The target was the Phage-Barnase-EndoU-ColicinE5/D-RelE like nuclease 3 domain-containing protein from Archaea.

Target sequence: MDIVFEINDRRGKKIFLTNKQEKHIITRHSDVKLENVRETIIDPLIIKKDKLDDDLNYYYKYDKIKKEYLLVVVKYLNGKGFILTSFYIKNIRK

Starting nanobody, numbered sequentially rather than by an antibody scheme: QVQLVESGGGLVQAEGSLRLSCLVSGDVSDLEIIGWYRQAPGKQREFVARIFLDDEPAYADSVRGRFTISKDNSKKTLYLQMGSLQPEDTAVYYCRLLQNSFYWGQGTQVTVSS

Structure prediction before any mutation:
């Protein structure tokens, strides 16, 4: 497993982006840039937990040029975070 | 654009089995984050199982060992094999897809008689 980058969340838990997930994001969501994914984890506008699936957290950051939010979906497991996917979305989900 | 349609629900006796399907249609090339949720009468909707890309599935504690989630990307279909069913599994079962938005199906009723 190759790590593209590793960053700490606000609680000091490590969040990883693997090469596999990078390829997935680039292939499926080609308008997403990895630097923006990293910045969204480091300095999010808001973080929301999924109301039903406790493992999933949603990091949002607004993009003024696109007039959309970059969503980064993070799975926390055993005290570590893993970026699952990232894409632009018009509205923050409740 | 994207629709999710659940099927396979019905009436089954305790200790019985059912297989639910969720057919995803529309502009979808792969199933990124997809799972099953259920809502029993008078209760809040709850997580049942999730599969994400090729990773190992996750299950709620109440169904672990009895339910198996799987998917067929070529058919754009998510499955839930439910075994050792109990009356407390009675609920409407929903699938949810997270890809470029959050999509829900309409639900399928599962009723387990004792």
């Amino acid at each position: 497993m190759d790590i593209v980058f590793e960053i700490n969340d606000r609680r000091g838990k490590k969040i990883f982006l693997t090469n596999k997930q990078e390829k997935h994001i680039i292939t499926r969501h080609s308008d997403v840039k990895l630097e923006n994914v990293r910045e969204t984890i480091i300095d999010p506008l808001i973080i929301k937990k999924d109301k039903l699936d406790d493992d999933l957290n949603y990091y949002y950051k607004y993009d003024k040029i696109k007039k959309e939010y970059l969503l980064v979906v993070v799975k926390y497991l055993n005290g570590k975070g893993f970026i699952l996917t990232s894409f632009y979305i018009k509205n923050i989900r409740k | 654009q994207v629709q999710l349609v659940e099927s396979g629900g019905g009436l089954v006796q305790a200790e019985g089995s059912l297989r639910l399907s969720c057919l995803v249609s529309g502009d979808v090339s792969d199933l990124e984050i997809i799972g099953w949720y259920r809502q029993a009468p008078g209760k809040q909707r709850e997580f049942v199982a999730r599969i994400f890309l090729d990773d190992e599935p996750a299950y709620a504690d109440s169904v672990r060992g009895r339910f198996t989630i799987s998917k067929d990307n070529s058919k754009k279909t998510l499955y839930l094999q439910m075994g050792s069913l109990q009356p407390e599994d009675t609920a409407v079962y929903y699938c949810r897809l997270l890809q470029n938005s959050f999509y829900w199906g309409q639900g399928t009723q599962v009723t387990v008689s004792s």

All structures and effects on binding were computed, and none has been tested experimentally.

## Variant 1: F102Y

The binder's Phe102, in CDR3, lay against the target's Tyr58 and Arg93. With F102Y, the predicted result was a weaker binder than the starting design, which remained the reference. Tyrosine kept both contacts and hydrogen-bonded to the target's Asp50 and Tyr58, but the binder's Ile33 and Leu98 each lost a hydrophobic contact. Accommodating the hydroxyl may have disturbed the neighbouring fit.

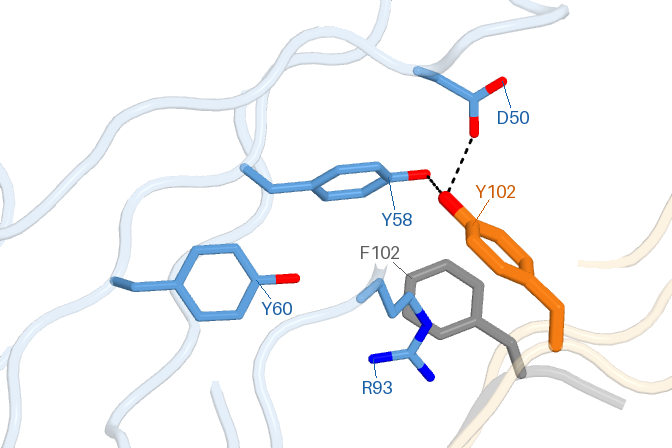
F102Y beside target Asp50, Tyr58 and Arg93, with the old side chain gray, the new one orange and target residues blue. Throughout, dashed lines are the polar contacts of just the one model drawn; the text follows the consensus of the predictions, so the two can differ.

## Variant 2: E32Y and Q99I

The binder's Glu32, in CDR1, hydrogen-bonded to the target's His24, His29 and Thr85, while its Gln99, in CDR3, only grazed His29 and Phe87. The E32Y/Q99I variant was predicted to engage the target far less strongly than the reference. No reliable bound arrangement emerged. Replacing a well-connected carboxylate with a bulky ring was a plausible cause, although Q99I could have contributed.

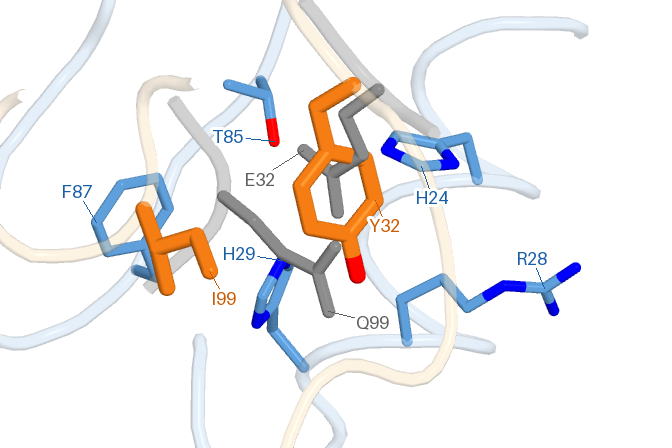
E32Y and Q99I with target His24, His29, Thr85 and Phe87.

## Variant 3: R96K

The binder's Arg96, in CDR3, formed a salt bridge with the target's Asp50. Predicted affinity decreased following R96K. Lysine preserved the bridge but sat near the target's like-charged Arg93. Its compact amine may have suited this mixed-charge site less well than arginine's broad guanidinium group.

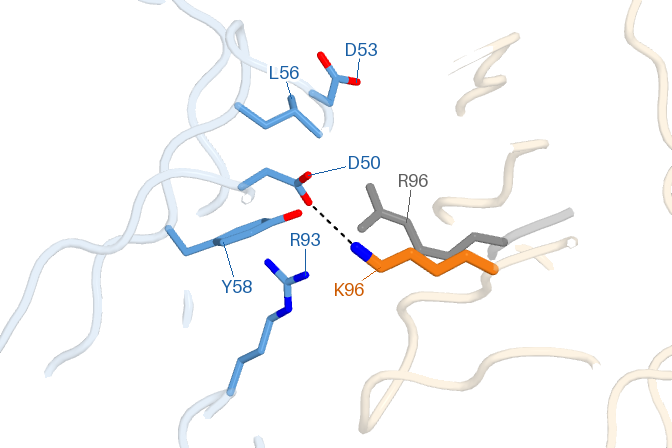
R96K with target Asp50 and Arg93.

## Variant 4: F102M

F102M replaced the binder's ring beside the target's Tyr58 and Arg93 with a flexible chain. The modelled binder ended up binding much like the reference, and the edit was not retained. Methionine contacted only Arg93, suggesting that this position could do without an aromatic ring.

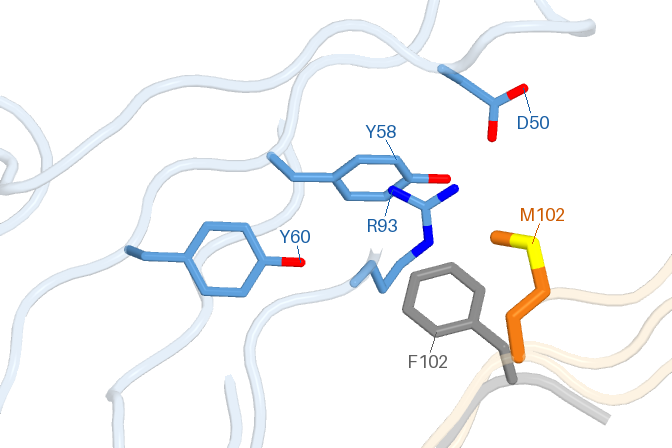
F102M with target Tyr58 and Arg93.

## Variant 5: E32D

E32D shortened the binder's acid that reached the target's His24, His29 and Thr85. This variant was expected to engage the target about as strongly as the reference, which stayed in place. Aspartate held on to His24 alone among these but gained a salt bridge with the target's Arg28, which may have offset the lost hydrogen bonds.

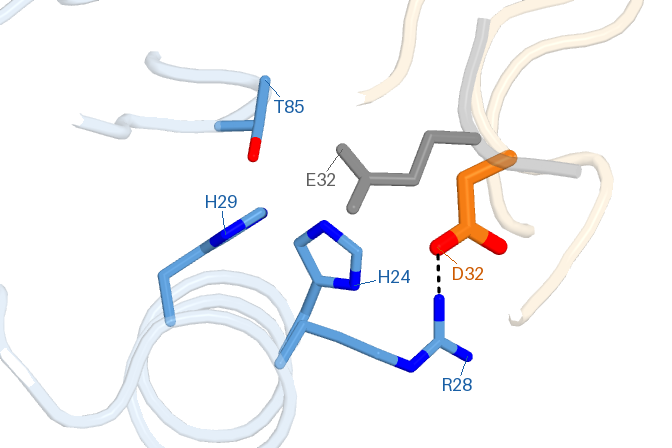
E32D with target His24, Arg28, His29 and Thr85.

## Variant 6: R50H and F102Q

The binder's Arg50, in CDR2, formed salt bridges with the target's Asp53 and Asp55, and its Phe102 rested on Tyr58 and Arg93. Computed affinity fell after R50H and F102Q. His50 hydrogen-bonded to the target's Lys75 instead, and Gln102 found no stable partner. Either the lost charge pairing or the lost nonpolar contact could have been responsible.

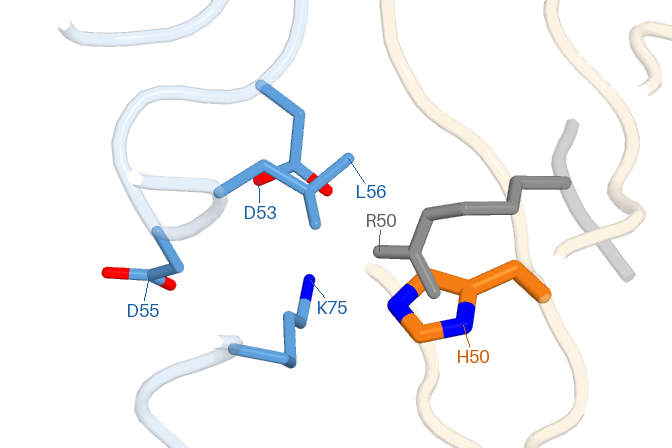
R50H with target Asp53, Asp55 and Lys75.

## Variant 7: S29E, L53I and S101G

In the binder, Ser29 (CDR1) hydrogen-bonded to the target's Arg28, Leu53 (CDR2) leaned on His24, and Ser101 (CDR3) brushed Phe87 and Ile89. Swapping in S29E, L53I and S101G gave a much stronger predicted binder, which became the reference.

Glu29 lay along the target's Arg28 and formed a salt bridge with it, while Ile53 and Gly101 kept their predecessors' contacts. The binder's Asn100 gained a hydrogen bond to the target's His29, and its Phe102 reached Ile89. The new charge pair probably helped, and glycine may have let CDR3 settle, but no edit was tested alone.

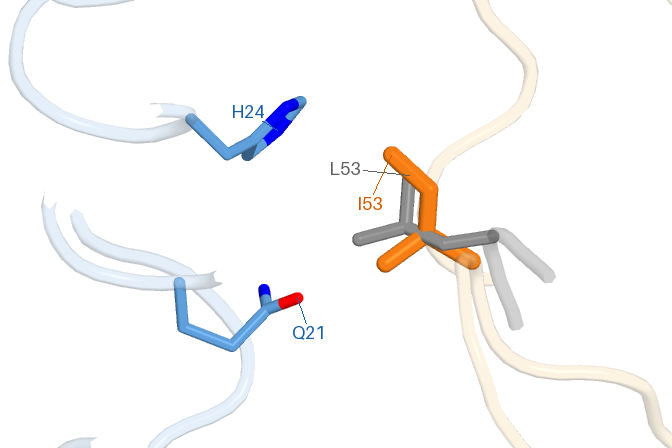
L53I with target Gln21 and His24.

## Variant 8: N100G

N100G removed the binder side chain that now hydrogen-bonded to the target's His29. The variant was predicted to bind less strongly than the reference. Glycine made only glancing contact with the target's His29, Phe87 and Tyr88, so the loss probably reflected the missing hydrogen bond or a looser loop.

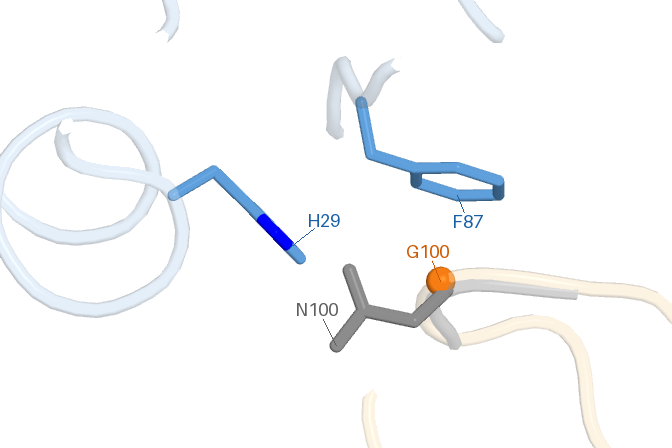
N100G with target His29 and Phe87.

## Variant 9: I33N and R96Y

The binder's Ile33, in CDR1, sat on the target's Val73 and Leu84, and its Arg96 paired with Asp50, close to Arg93. Predicted affinity dropped sharply following I33N and R96Y, and the complex could not be modelled with confidence. A polar amide on a hydrophobic patch and the removal of Asp50's counter-charge were both plausible causes.

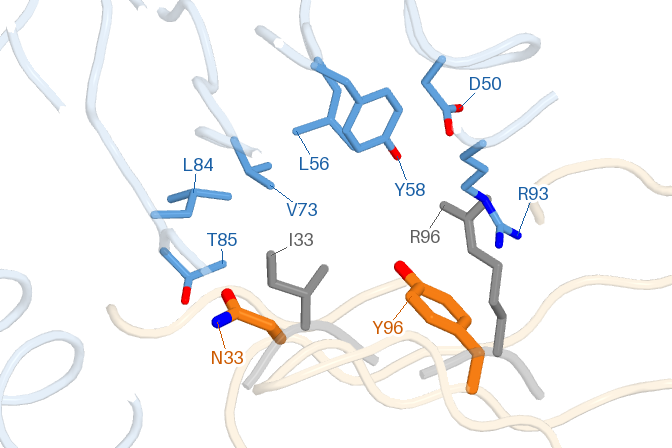
R96Y and I33N with target Asp50, Val73 and Leu84.

## Variant 10: D30W, N100T and F102L

The binder's Asp30, in CDR1, formed a salt bridge with the target's Arg28, its Asn100 bonded to His29, and its Phe102 touched Tyr58, Leu71, Ile89 and Arg93. With D30W, N100T and F102L, the modelled binder ended up far weaker and shifted on the target. Trp30 lay against the target's His24 and Arg28, Thr100 made a backbone hydrogen bond to Arg93, and Leu102 scarcely reached that arginine. The binder's Glu32 also lost its close fit against both histidines, suggesting a disruption wider than any single site.

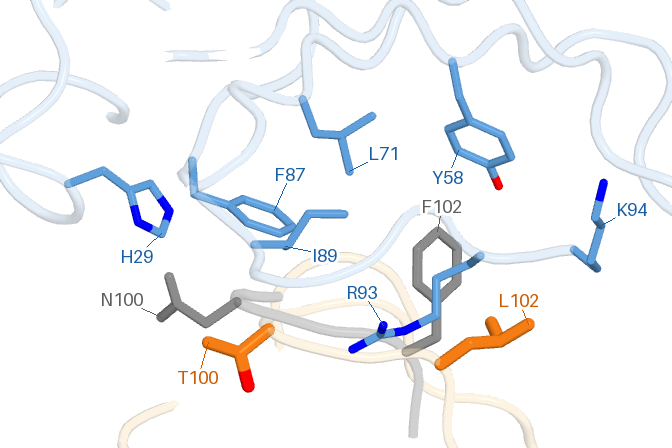
F102L and N100T with target His29, Tyr58, Ile89 and Arg93.

## Variant 11: L98Q

The binder's Leu98, in CDR3, rested against the target's Tyr58. The L98Q variant was computed to engage the target far less strongly than the reference. Glutamine kept this contact and added a hydrogen bond to Tyr58. Among the nonpolar side chains of the target's strands, one bond probably could not repay the cost of stripping water from an amide.

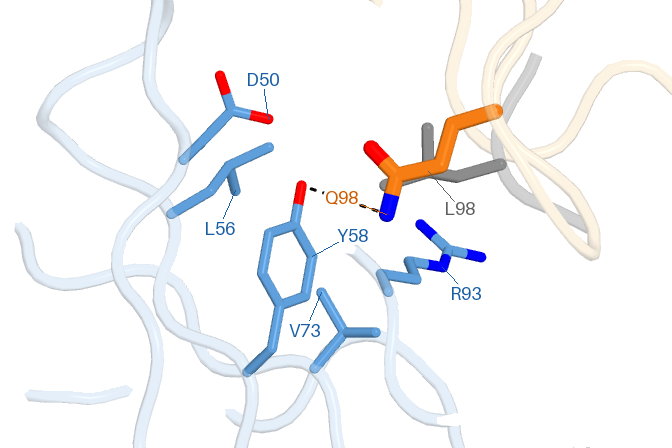
L98Q with target Leu56, Tyr58 and Val73.

## Variant 12: Q99R

The binder's Gln99 made only marginal contact with the target's Phe87. Expected affinity decreased greatly following Q99R. Arginine was similarly peripheral, skimming the target's Phe87 and Ile89, so local contacts did not explain the result. The binder's Phe52 came away from the target's Leu56 and Lys75, hinting at an indirect effect.

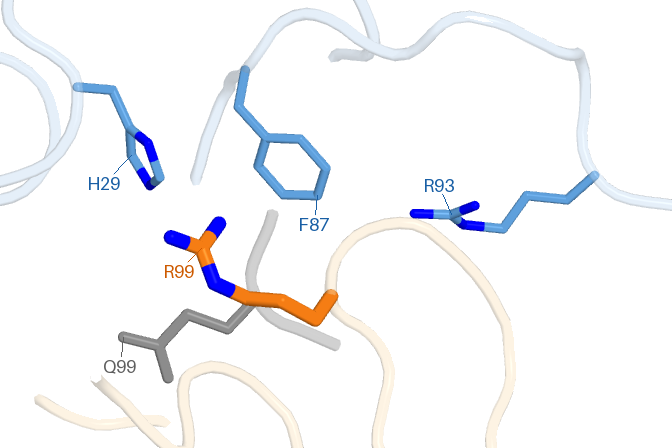
Q99R with target His29, Phe87 and Arg93.

## Variant 13: D30A, I53V and F102W

The binder's Asp30 paired with the target's Arg28, its Ile53 touched His24, and its Phe102 sat among Tyr58, Leu71, Ile89 and Arg93. Introducing D30A, I53V and F102W gave a weaker predicted binder. Ala30 lost the salt bridge, Val53 kept its contact, and Trp102 retained only the target's Tyr58. The binder's Asn100 also lost its bond to His29. Tryptophan may have been too large, although the edits could not be separated.

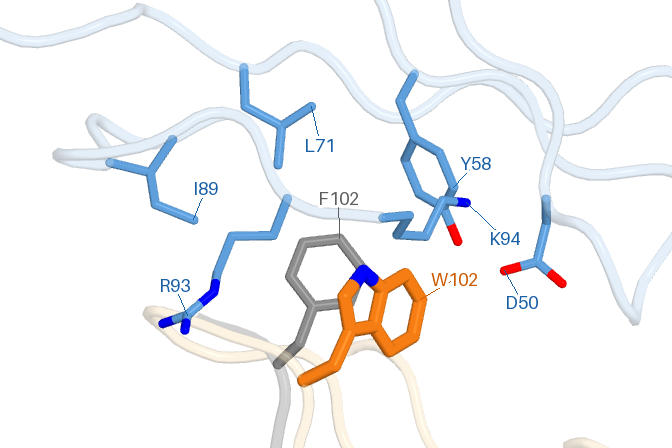
F102W with target Tyr58, Leu71, Ile89 and Arg93.

## Variant 14: D30E and P57I

The binder's Asp30 was salt-bridged to the target's Arg28, whereas its Pro57, in CDR2, had no persistent target contact. The D30E/P57I variant was predicted to engage the target more strongly and became the reference. Glu30 only grazed the target's His24 and Arg28, and Ile57 made no lasting contact, so neither directly accounted for the gain. The binder's Glu56 newly lay against the target's Lys75, perhaps because removing the adjacent proline freed the backbone.

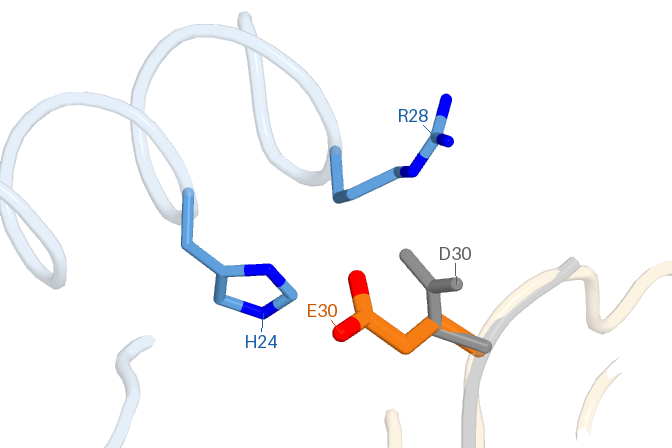
D30E with target His24 and Arg28.

## Variant 15: E32T, F52A and F102Y

The binder's Glu32 bonded to the target's His24, His29 and Thr85, its Phe52 (CDR2) covered Leu56, Lys75 and Leu84, and its Phe102 met Tyr58, Leu71, Ile89 and Arg93. Modelled affinity fell steeply following E32T, F52A and F102Y. Thr32 touched the target's Val73, Leu84 and Thr85 without the former hydrogen bonds, Ala52 reached only Leu84, and Tyr102 traded its contacts for a bond to Asp50. The losses probably compounded, and F102Y alone had already been unfavorable.

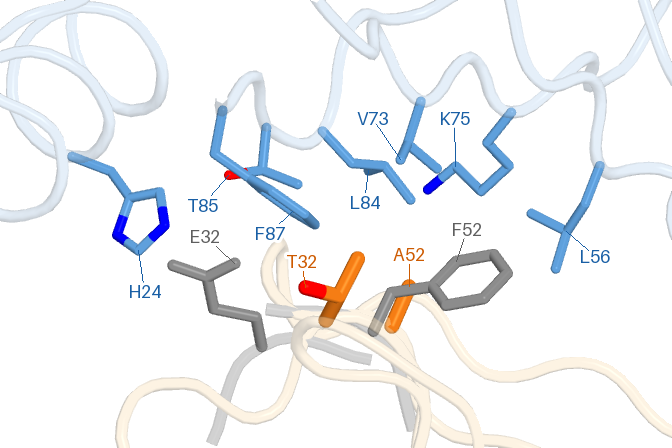
E32T and F52A with target His24, Leu56, Lys75, Leu84 and Thr85.

## Variant 16: I33M, R96D and G101I

The binder's Ile33 contacted the target's Val73 and Leu84, its Arg96 paired with Asp50, and its Gly101 lay lightly against Phe87 and Ile89. With I33M, R96D and G101I, the predicted binder ended up far weaker, with no dependable placement on the target. An acid facing the target's Asp50 would be expected to repel it, though the other edits may also have disturbed the fit.

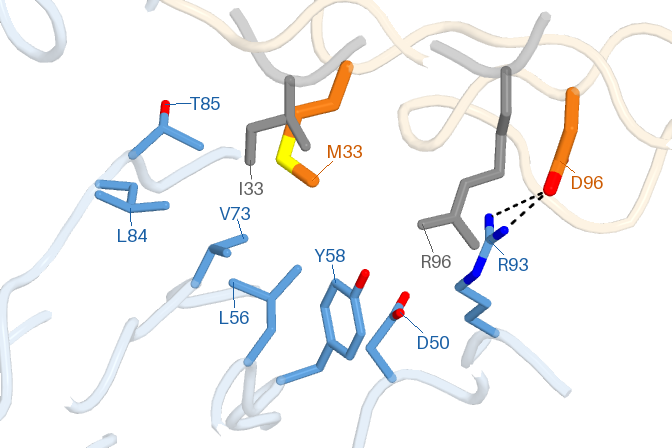
I33M and R96D with target Asp50, Val73 and Leu84.

## Variant 17: L98I

In the current reference, the binder's Leu98 touched the target's Tyr58, Val73 and Phe87. The L98I variant was computed to engage the target more strongly and was retained. Isoleucine kept Tyr58 and Phe87 but lost Val73, so added contacts did not explain the gain. Unlike glutamine, it preserved the site's hydrophobic character, and its β-branched shape may have steadied the backbone.

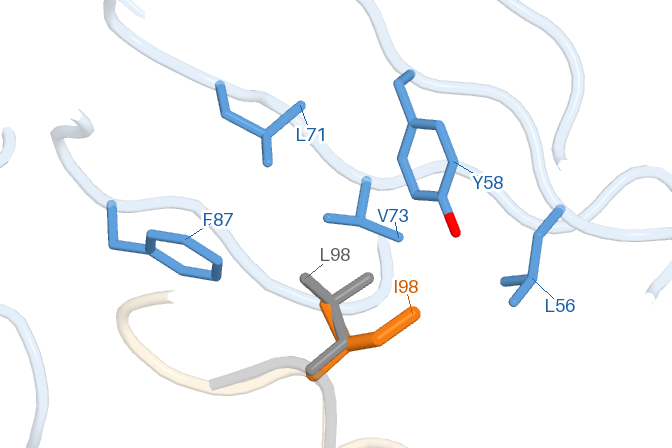
L98I with target Tyr58, Val73 and Phe87.

## What the predictions favored

The best design carried S29E, D30E, L53I, P57I, L98I and S101G. It was predicted to bind far more strongly than the starting nanobody, through a confidently modelled interface.

Final sequence: QVQLVESGGGLVQAEGSLRLSCLVSGDVEELEIIGWYRQAPGKQREFVARIFIDDEIAYADSVRGRFTISKDNSKKTLYLQMGSLQPEDTAVYYCRLIQNGFYWGQGTQVTVSS

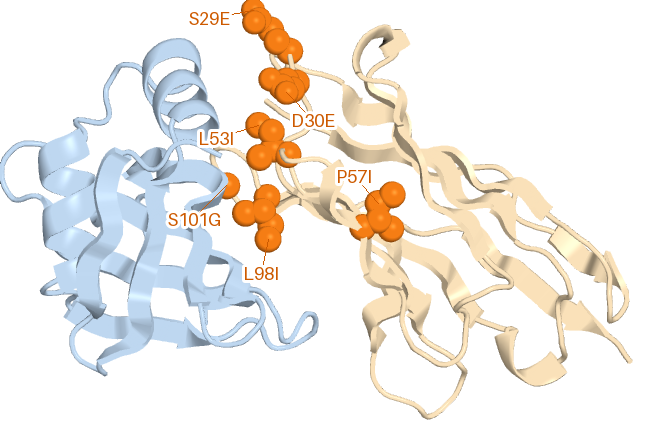
The final complex, with the target pale blue, the binder pale orange and side chains that differ from the start as orange spheres.

The predictions favored a nonpolar centre surrounded by complementary charges. On the target's strands, the binder's Ile33 covered Val73 and Leu84, its Phe52 covered Leu56 and Leu84, and its Ile98 met Tyr58 and Phe87. Binder position 102 suited phenylalanine and tolerated methionine, while the framework residues Tyr37, Arg45 and Trp104 gathered around the target's Leu52.

Near the target's His24, Arg28 and His29, the preferred binder had acids at 29 and 32, a hydrogen-bonding asparagine at 100 and an aliphatic residue at 53. Elsewhere, its Arg96 paired with the target's Asp50, its Arg50 with Asp53 and Asp55, and its Asp54 and Glu56 with Lys75. Several of these preferences rested on contacts or combined edits rather than isolated tests.

The predictions argued against glutamine at binder position 98, arginine at 99, glycine at 100, tyrosine at 102, and replacing Arg96, even with lysine. At 98 and 102, an extra hydrogen bond did not make a polar group worthwhile.